# Sequential mutation of a minibinder against deoxyribose-phosphate aldolase

The target is deoxyribose-phosphate aldolase from Bacillota, and the binder is a 64-residue minibinder. All structures and all changes in binding described here are computed predictions, not measurements.

Target sequence: MSLAKYIDHTILKPEASEEEIKKLCKEAKEYGFASVCVNPYYVSLAAQELKDSDVKVCTVIGFPLGATTREVKAFETNQVIERGAQEVDMVINIGALKSKKYDEVKADIEAVVNAANGRALVKVIIETCLLTEEEKVQICTIAKNAGADFVKTSTGFSTAGATAKDVALMRETVGKEMGVKASGGIRDYKTAKEMIEAGANRLGMSASIAVVEAEKKEG

Starting design, the first reference: GFTREQLLLYANDPKPAMEAWLKLAREREPARGNVSYDRDNLTPEQFQAFLEFRREIRRQVAAQ

Computed backbone of the complex, before any changes:
Amino acid sequence: MSLAKYIDHTILKPEASEEEIKKLCKEAKEYGFASVCVNPYYVSLAAQELKDSDVKVCTVIGFPLGATTREVKAFETNQVIERGAQEVDMVINIGALKSKKYDEVKADIEAVVNAANGRALVKVIIETCLLTEEEKVQICTIAKNAGADFVKTSTGFSTAGATAKDVALMRETVGKEMGVKASGGIRDYKTAKEMIEAGANRLGMSASIAVVEAEKKEG
Amino acid sequence: GFTREQLLLYANDPKPAMEAWLKLAREREPARGNVSYDRDNLTPEQFQAFLEFRREIRRQVAAQ
Repeated sequence: MSLAKYIDHTILKPEASEEEIKKLCKEAKEYGFASVCVNPYYVSLAAQELKDSDVKVCTVIGFPLGATTREVKAFETNQVIERGAQEVDMVINIGALKSKKYDEVKADIEAVVNAANGRALVKVIIETCLLTEEEKVQICTIAKNAGADFVKTSTGFSTAGATAKDVALMRETVGKEMGVKASGGIRDYKTAKEMIEAGANRLGMSASIAVVEAEKKEG
Repeated sequence: GFTREQLLLYANDPKPAMEAWLKLAREREPARGNVSYDRDNLTPEQFQAFLEFRREIRRQVAAQ
């Protein structure tokens, strides 16, 4: 199993420097990761650094709170794609979901899917740690029906990250033709393997090199 | 190419889209030896290729 092609190599801390982004991109090319994942400000830099490789540029939309308007999310989506993003990880409107405004939750996701317009993969961060099991099933179903390409567990900025139980529930809900991305707290090979076994197609992490190096020793 | 009706179906429903992609992928890969396309055990590279197929379908629908 080539673990590297599961990995979105990530730096989303607000103080990330230009030099850290360049290092992230160099590492992703060296190890053959699936993507780098950076904040929108750095999309054009990442695209420049990766232009001669097959490593994708991933960024985040309405991140991390999901609490902006669908019009702002759509604008951000188009802007980052024009700047070179190939994958976008949007956060749902969690408050709208808690308020049972399911049409508004769907329209929010559709705004991003329609703005992407086939130019980028759309991943929908549901923030599992804030949701009930029923809400997880509801939002994964809504995201599938809205035309998203992936559902994703976590922003990494809330109280907890991915669990194998949540990944399995998300996989069961969306079926085999849609992606599942696990993120948040994946810091070792054992955890990464557990998420893949539970049904994840992608892993979002910053500890990517340590995980892949551990795979070489254990796998 | 696909008909307009096929493009709309595949853009809106990943299940028939996966079936169509698997058929094309199996037809194109005999020259690369014993590459296997198992719907239940796609490699990351194979799954990514399926996602690219669906994105291209969506681009064609959008260009109508």

## 1. Lys15Ala and Phe50Lys

The candidate carrying Lys15Ala in helix 2 and Phe50Lys in helix 3 is a poorer predicted binder than the starting design, which remains the reference. In the reference, Lys15 and Phe50 both lie against the target's Glu177. Ala15 keeps only a marginal contact there, while Lys50 forms a hydrogen bond to the backbone of Glu177. Nearby, the binder's Phe47 loses its contacts with Glu177 and Met178. The new hydrogen bond probably does not repay this lost contact, although the two mutations cannot be separated.

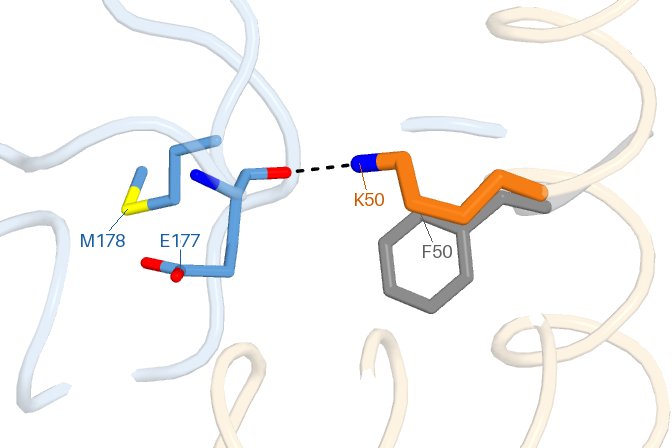
Phe50Lys beside target residues Glu177 and Met178, with the old side chain in gray, the new one in orange and the target in blue. Only one of the repeated predictions is pictured each time, with dashes for its possible hydrogen bonds; the description keeps to bonds found in a majority of the models.

## 2. Pro14Ser and Phe50Leu

With Pro14Ser in helix 2 and Phe50Leu in helix 3, predicted binding is weaker, and the reference is unchanged. Ser14 still touches the target's Glu177, as Pro14 does. Leu50 has only a faint contact with that residue, where Phe50 has a fuller one. Phe47 gains a contact with the target's Phe150. A likely factor is size, since both new side chains are smaller than those they replace and can cover less of the surface.

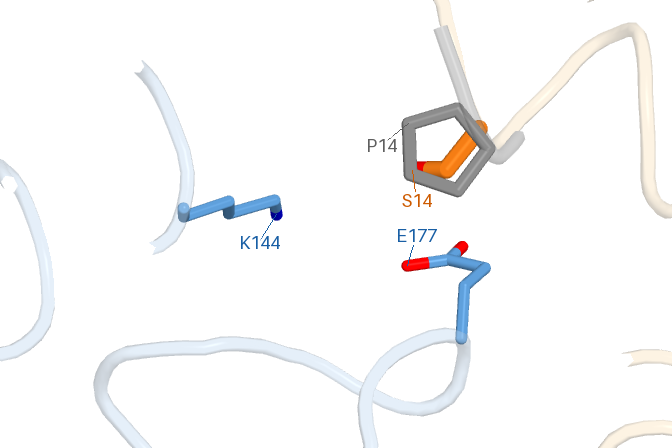
Pro14Ser, shown with target residues Lys144 and Glu177.

## 3. Pro14Met and Glu45Tyr

Pro14Met in helix 2 and Glu45Tyr at the start of helix 3 together give a better predicted binder, and this candidate becomes the reference. Pro14 meets only Glu177 of the target, whereas Met14 reaches Asp149, Glu177 and Met178. Tyr45 rests against the target's Lys5, as Glu45 does. Elsewhere, the binder's Arg54 gains a salt bridge with Asp149, and Phe47 loses Met178. The longer, flexible methionine plausibly helps by covering more surface, but the contribution of Tyr45 is not isolated.

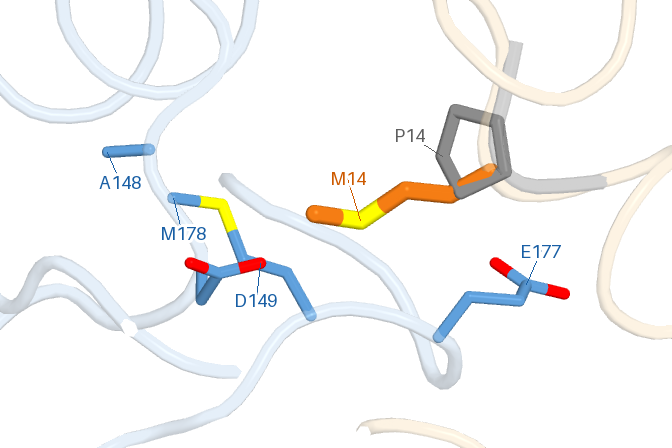
Pro14Met, shown with target residues Ala148, Asp149, Glu177 and Met178.

## 4. Glu19Ala

Glu19Ala, in helix 2, is predicted to bind more tightly than the reference and is carried forward as the new one. Neither Glu19 nor Ala19 has a lasting contact with the target. The one recorded change is distant in sequence: Ala62, near the end of helix 3, now touches the target's Asn117. The mutation is the only one made, so the gain belongs to it, but the contacts offer little explanation of how it arises.

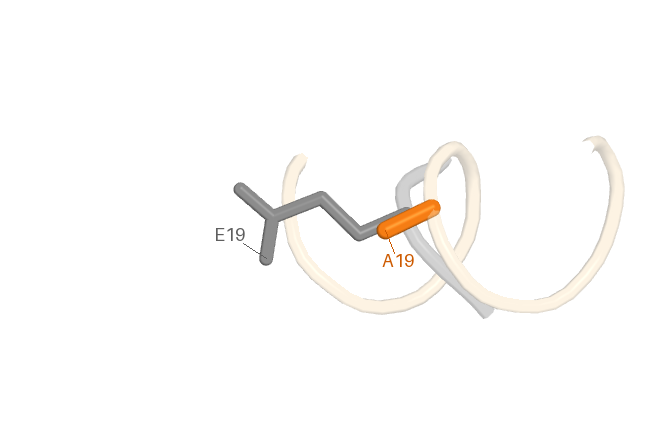
Glu19Ala, with no target residue close enough to be drawn.

## 5. Met14Leu, Glu52Phe, Arg54Lys and Arg58Tyr

Combining Met14Leu in helix 2 with Glu52Phe, Arg54Lys and Arg58Tyr in helix 3 makes a far poorer predicted binder, so the reference stands. In that reference, Met14 covers the target's Asp149, Glu177 and Met178, Arg54 forms a salt bridge with Asp149, and Arg58 makes a hydrogen bond to the backbone of Gly147. Glu52 only grazes Lys56. The candidate's pose is too uncertain for its new contacts to be read. One plausible contributor is Tyr58, which lacks arginine's positive charge in a region containing the acidic Asp149. The four effects remain entangled.

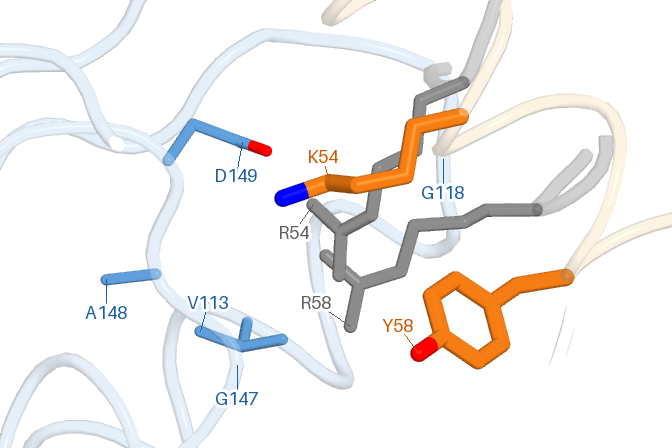
Arg58Tyr and Arg54Lys, shown with target residues Val113, Gly118, Gly147, Ala148 and Asp149.

## 6. Phe50Leu and Arg55Lys

Predicted binding is much weaker with Phe50Leu and Arg55Lys, both in helix 3, and the reference is kept. Phe50 makes only a light contact with the target's Glu177 in this reference. Arg55 does more, with a hydrogen bond to the backbone of Gly118 and contacts with Gly118, Ala120 and Leu121. No reliable pose emerges for the candidate. Because lysine keeps the positive charge of arginine, charge alone is probably not what position 55 needs, though Leu50 may share in the loss.

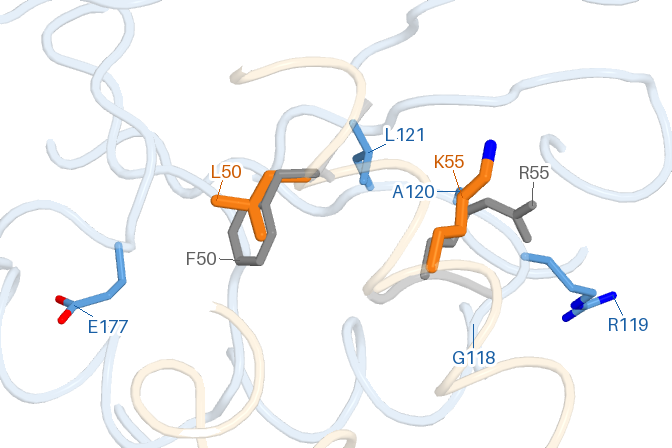
Arg55Lys and Phe50Leu, shown with target residues Gly118, Arg119, Ala120, Leu121 and Glu177.

## 7. Ser36Ile

Ser36Ile, in a loop, is a poorer predicted binder, and the reference does not change. Serine and isoleucine alike lack a lasting contact with the target at this position. The recorded difference is again at Ala62, which loses its contact with the target's Asn117. Why a loop mutation should have this effect is not clear from the contacts.

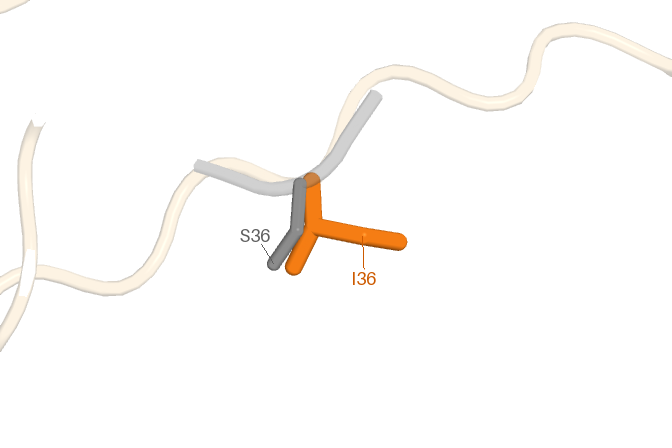
Ser36Ile, with no target residue close enough to be drawn.

## 8. Lys15Asn, Arg55Asn, Arg59Lys and Ala62His

The candidate with Lys15Asn in helix 2 and Arg55Asn, Arg59Lys and Ala62His in helix 3 is predicted to bind more weakly than the reference, which is retained. Several contacts are nevertheless gained. Asn15 forms a hydrogen bond with the target's Glu177, His62 forms one with Asn117, Lys59 touches Arg119 as well as Gly118, and Glu52 pairs with Lys56. Phe47 also regains Met178. On the other side, Met14 loses Asp149, and Asn55 exchanges arginine's contacts with Ala120 and Leu121 for a hydrogen bond to the backbone of Ala120. Asparagine may simply be too short to maintain the contact with Leu121, but four mutations change at once.

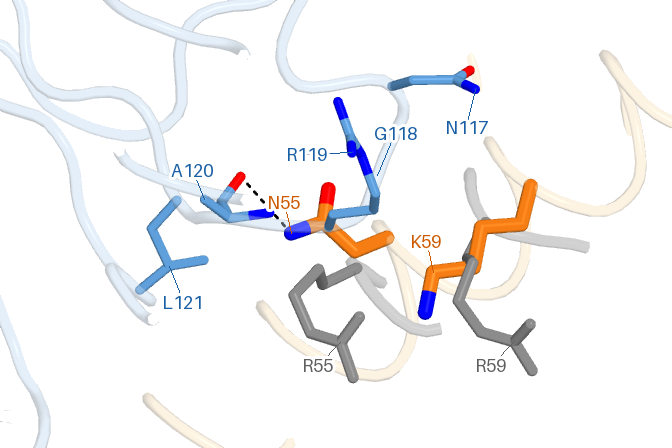
Arg55Asn and Arg59Lys, shown with target residues Asn117, Gly118, Arg119, Ala120 and Leu121.

## 9. Pro44Ile

Pro44Ile, at the start of helix 3, leaves predicted binding about the same, and the reference is not replaced. Pro44 lies against the target's Lys5 and Tyr6. Ile44 keeps both and adds Asn201. Phe50 gains a fuller contact with Glu177, while Lys15 loses its own contact with that residue. These gains and losses may roughly cancel.

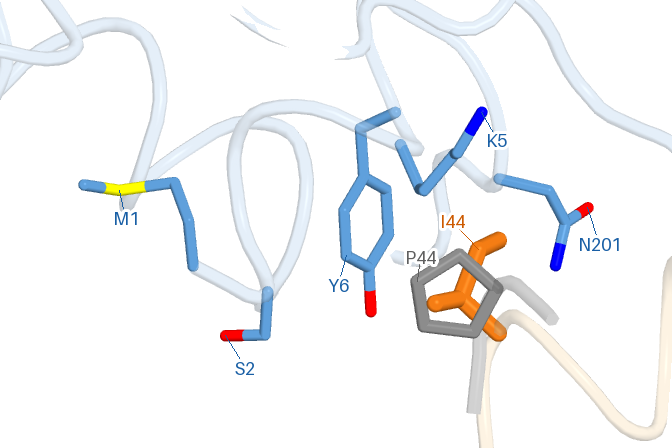
Pro44Ile, shown with target residues Met1, Ser2, Lys5, Tyr6 and Asn201.

## 10. Pro44Tyr

At the same position, Pro44Tyr is a far poorer predicted binder, leaving the reference as it was. The contacts of Pro44 with the target's Lys5 and Tyr6 cannot be compared with those of Tyr44, because the candidate has no dependable pose. Tyrosine is much bulkier than proline or isoleucine, so the likeliest problem is a lack of room.

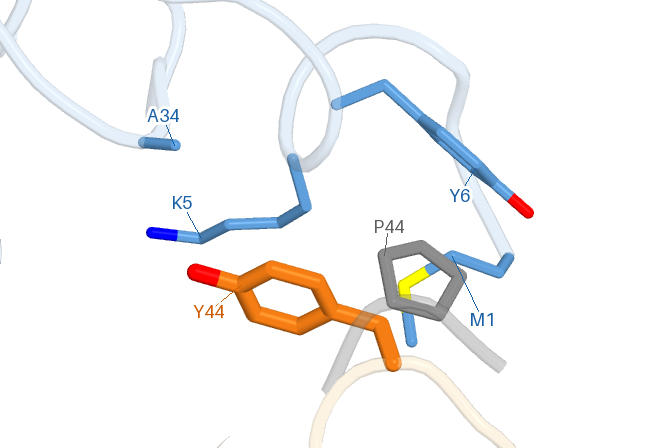
Pro44Tyr, shown with target residues Met1, Lys5, Tyr6 and Ala34.

## 11. Pro44Ile, Tyr45Glu, Leu51Val and Arg55Gln

Four helix 3 mutations, Pro44Ile, Tyr45Glu, Leu51Val and Arg55Gln, combine into a better predicted binder, which becomes the reference. Ile44 again touches the target's Lys5, Tyr6 and Asn201, and Phe50 again gains Glu177. Glu45, the residue of the starting design, makes only slight contact with Ser2 and Lys5. Val51 keeps Leu121 but gives up Phe150. Gln55 keeps Ala120 and Leu121 while losing arginine's contact with Gly118 and the hydrogen bond to its backbone. Arg59 also loses Gly118. Pro44Ile alone changes little, so the gain depends on the other mutations or on the combination, and the contacts do not show which.

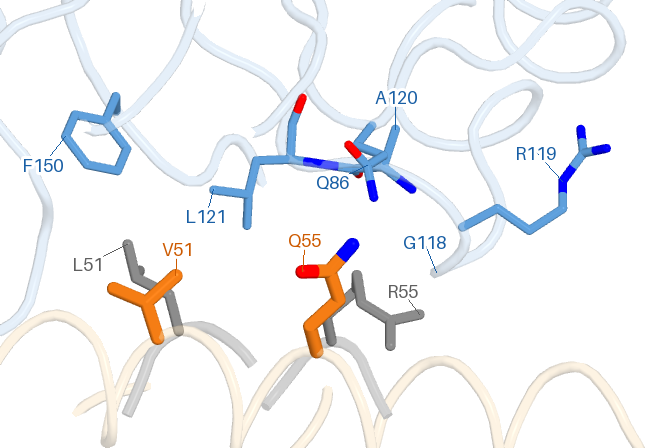
Arg55Gln and Leu51Val, shown with target residues Gln86, Gly118, Arg119, Ala120, Leu121 and Phe150.

## 12. Met18Tyr, Ile44Pro, Phe50Tyr and Gln55Ala

Met18Tyr in helix 2, joined by Ile44Pro, Phe50Tyr and Gln55Ala in helix 3, is predicted to bind far more weakly, so the reference holds. Tyr18 touches the target's Lys176 as well as Glu177, and Tyr50 adds a hydrogen bond to the backbone of Glu177. Against this, Pro44 loses Asn201, and Ala55 touches Gly118 instead of Ala120 and Leu121. Phe47 exchanges Glu177 for Phe150, Met14 exchanges Asp149 for Lys144, and Ala62 loses Asn117, though Glu45 sits more firmly on Lys5. Alanine's small size may explain the lost contacts at position 55, but no single mutation can be blamed.

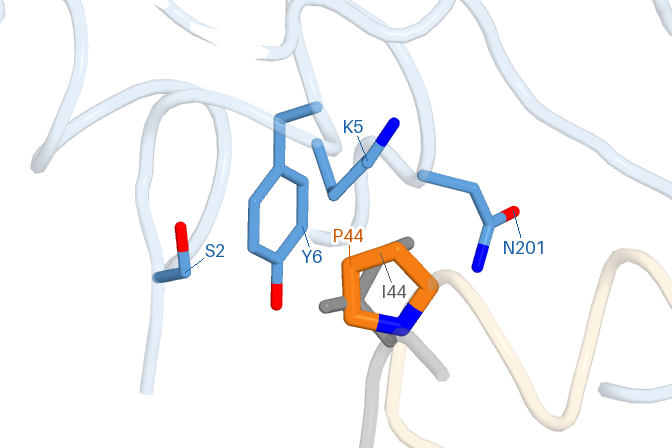
Ile44Pro, shown with target residues Ser2, Lys5, Tyr6 and Asn201.

## 13. Arg59Gly

Arg59Gly, in helix 3, makes a much poorer predicted binder, and the reference is kept. Both arginine and glycine have only a slight contact with the target's Gly118. Gln55 also loses its contact with Ala120. So small a change in contacts hardly accounts for so large a loss. Glycine's flexibility, which tends to loosen a helix, is a possible cause.

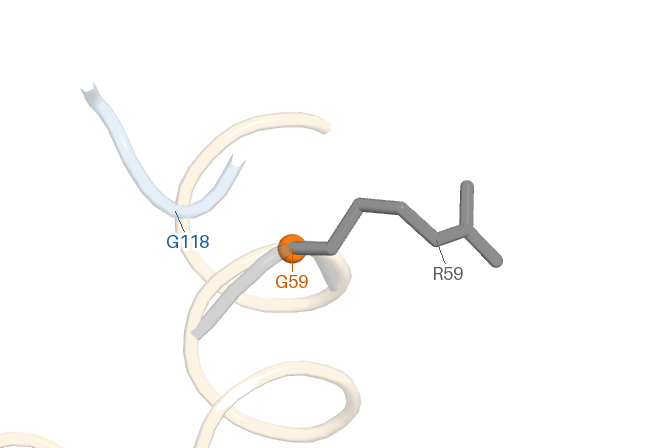
Arg59Gly, shown with target residue Gly118.

## 14. Ala20Glu and Pro30Gly

Ala20Glu in helix 2 and Pro30Gly in a loop produce no real change in predicted binding, and the reference is not replaced. None of the old or new side chains has a lasting contact with the target. Gln55 loses Ala120, apparently at little cost here. The result is consistent with both positions lying away from the interface.

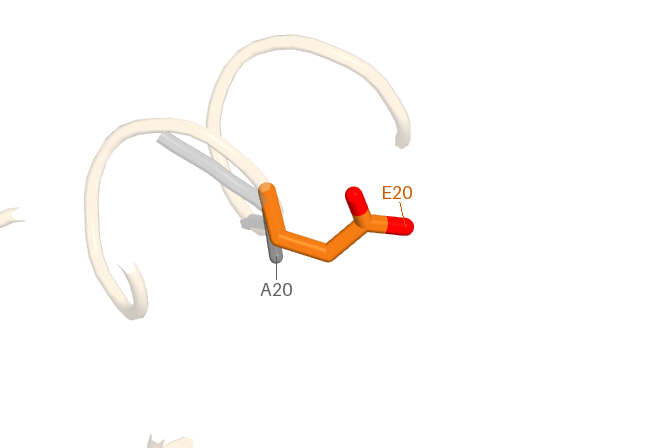
Ala20Glu, with no target residue close enough to be drawn.

## 15. Ile44Val and Phe47Leu

Ile44Val and Phe47Leu, both in helix 3, bring a large predicted loss of binding, and the reference stays in place. There, Ile44 touches the target's Lys5, Tyr6 and Asn201, while Phe47 covers Glu177, Gly179 and Asn201. The candidate's own pose is not reliable enough to show what replaces these contacts. Both new side chains are smaller, and leucine also lacks the aromatic ring, so reduced coverage is a reasonable inference. The two effects are not separated.

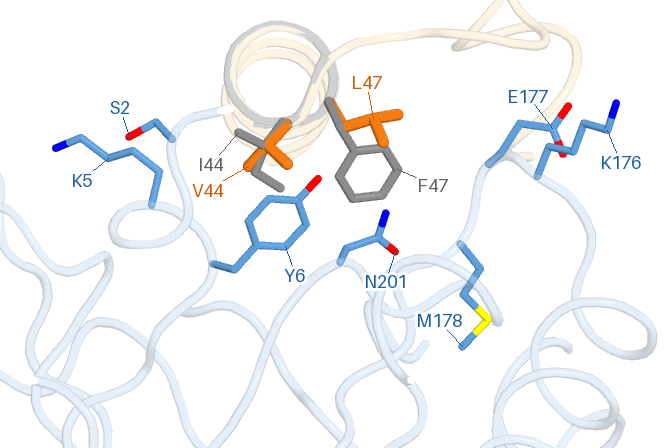
Phe47Leu and Ile44Val laid onto the earlier design's pose, shown with target residues Ser2, Lys5, Tyr6, Lys176, Glu177, Met178 and Asn201.

## 16. Lys15Asn and Gln48Glu

Lys15Asn in helix 2 with Gln48Glu in helix 3 is a poorer predicted binder, and the reference remains. Position 15 has only a marginal contact with the target's Glu177 before and after. At position 48, glutamine's hydrogen bond with the target's Arg202 becomes a salt bridge with glutamate. Asp40 loses part of its contact with Lys176, and Gln55 loses Ala120. The added charge pair evidently does not offset the rest, perhaps because Asn15 also removes a positive charge near Glu177.

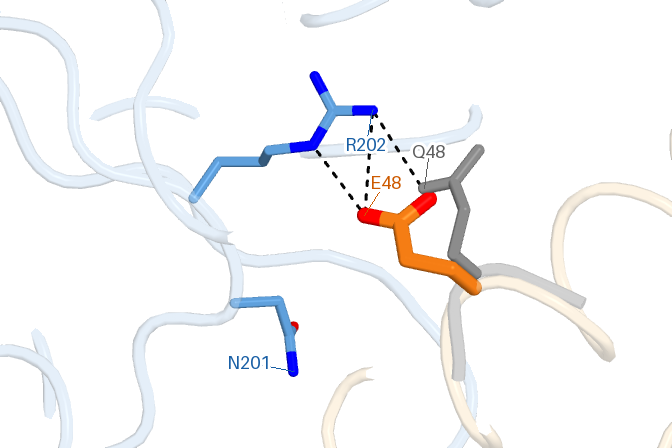
Gln48Glu, shown with target residues Asn201 and Arg202.

## Final design

The best design overall is the candidate from trial 11. It differs from the starting design by Pro14Met, Glu19Ala, Pro44Ile, Leu51Val and Arg55Gln, and is a far better predicted binder.

Final sequence: GFTREQLLLYANDMKPAMAAWLKLAREREPARGNVSYDRDNLTIEQFQAFVEFRQEIRRQVAAQ

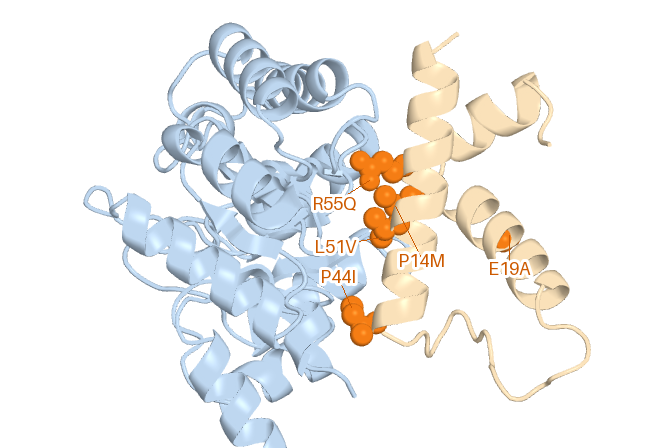
The whole final complex, with the target in pale blue, the binder in pale orange and the side chains that differ from the start as orange spheres.

## What this target favors in a binder

The predictions favor a binder whose helices 2 and 3 cover the target's Glu177 and the surface around it. Position 14 suits a long, flexible, nonpolar side chain such as methionine, which spans Asp149, Glu177 and Met178. Positions 47 and 50 appear to favor phenylalanine: every replacement tried there accompanies a loss, though always alongside another mutation.

At position 44, against Lys5 and Tyr6, proline and isoleucine are about equal when compared directly, while tyrosine is strongly disfavored. Position 51 accepts valine against Leu121. At position 55, glutamine belongs to the best combination and retains Ala120 and Leu121, whereas lysine, asparagine and alanine all appear in weaker candidates.

Charge matters around the edges. Arg54 and Arg58 face the acidic Asp149, Arg39 pairs with Glu177, and Asp40 pairs with Lys176, so keeping these charges is the safer choice. Gln48 already serves Arg202 through a hydrogen bond, and exchanging it for a salt bridge brings no evident benefit.

Residues without target contacts still deserve care. Glu19Ala helps and Ser36Ile hurts, each as a single mutation, and glycine at position 59 is very costly. What the predictions advise against is shrinking the large nonpolar side chains, forcing bulk into position 44, or counting a new polar contact as a gain when the surrounding coverage is lost.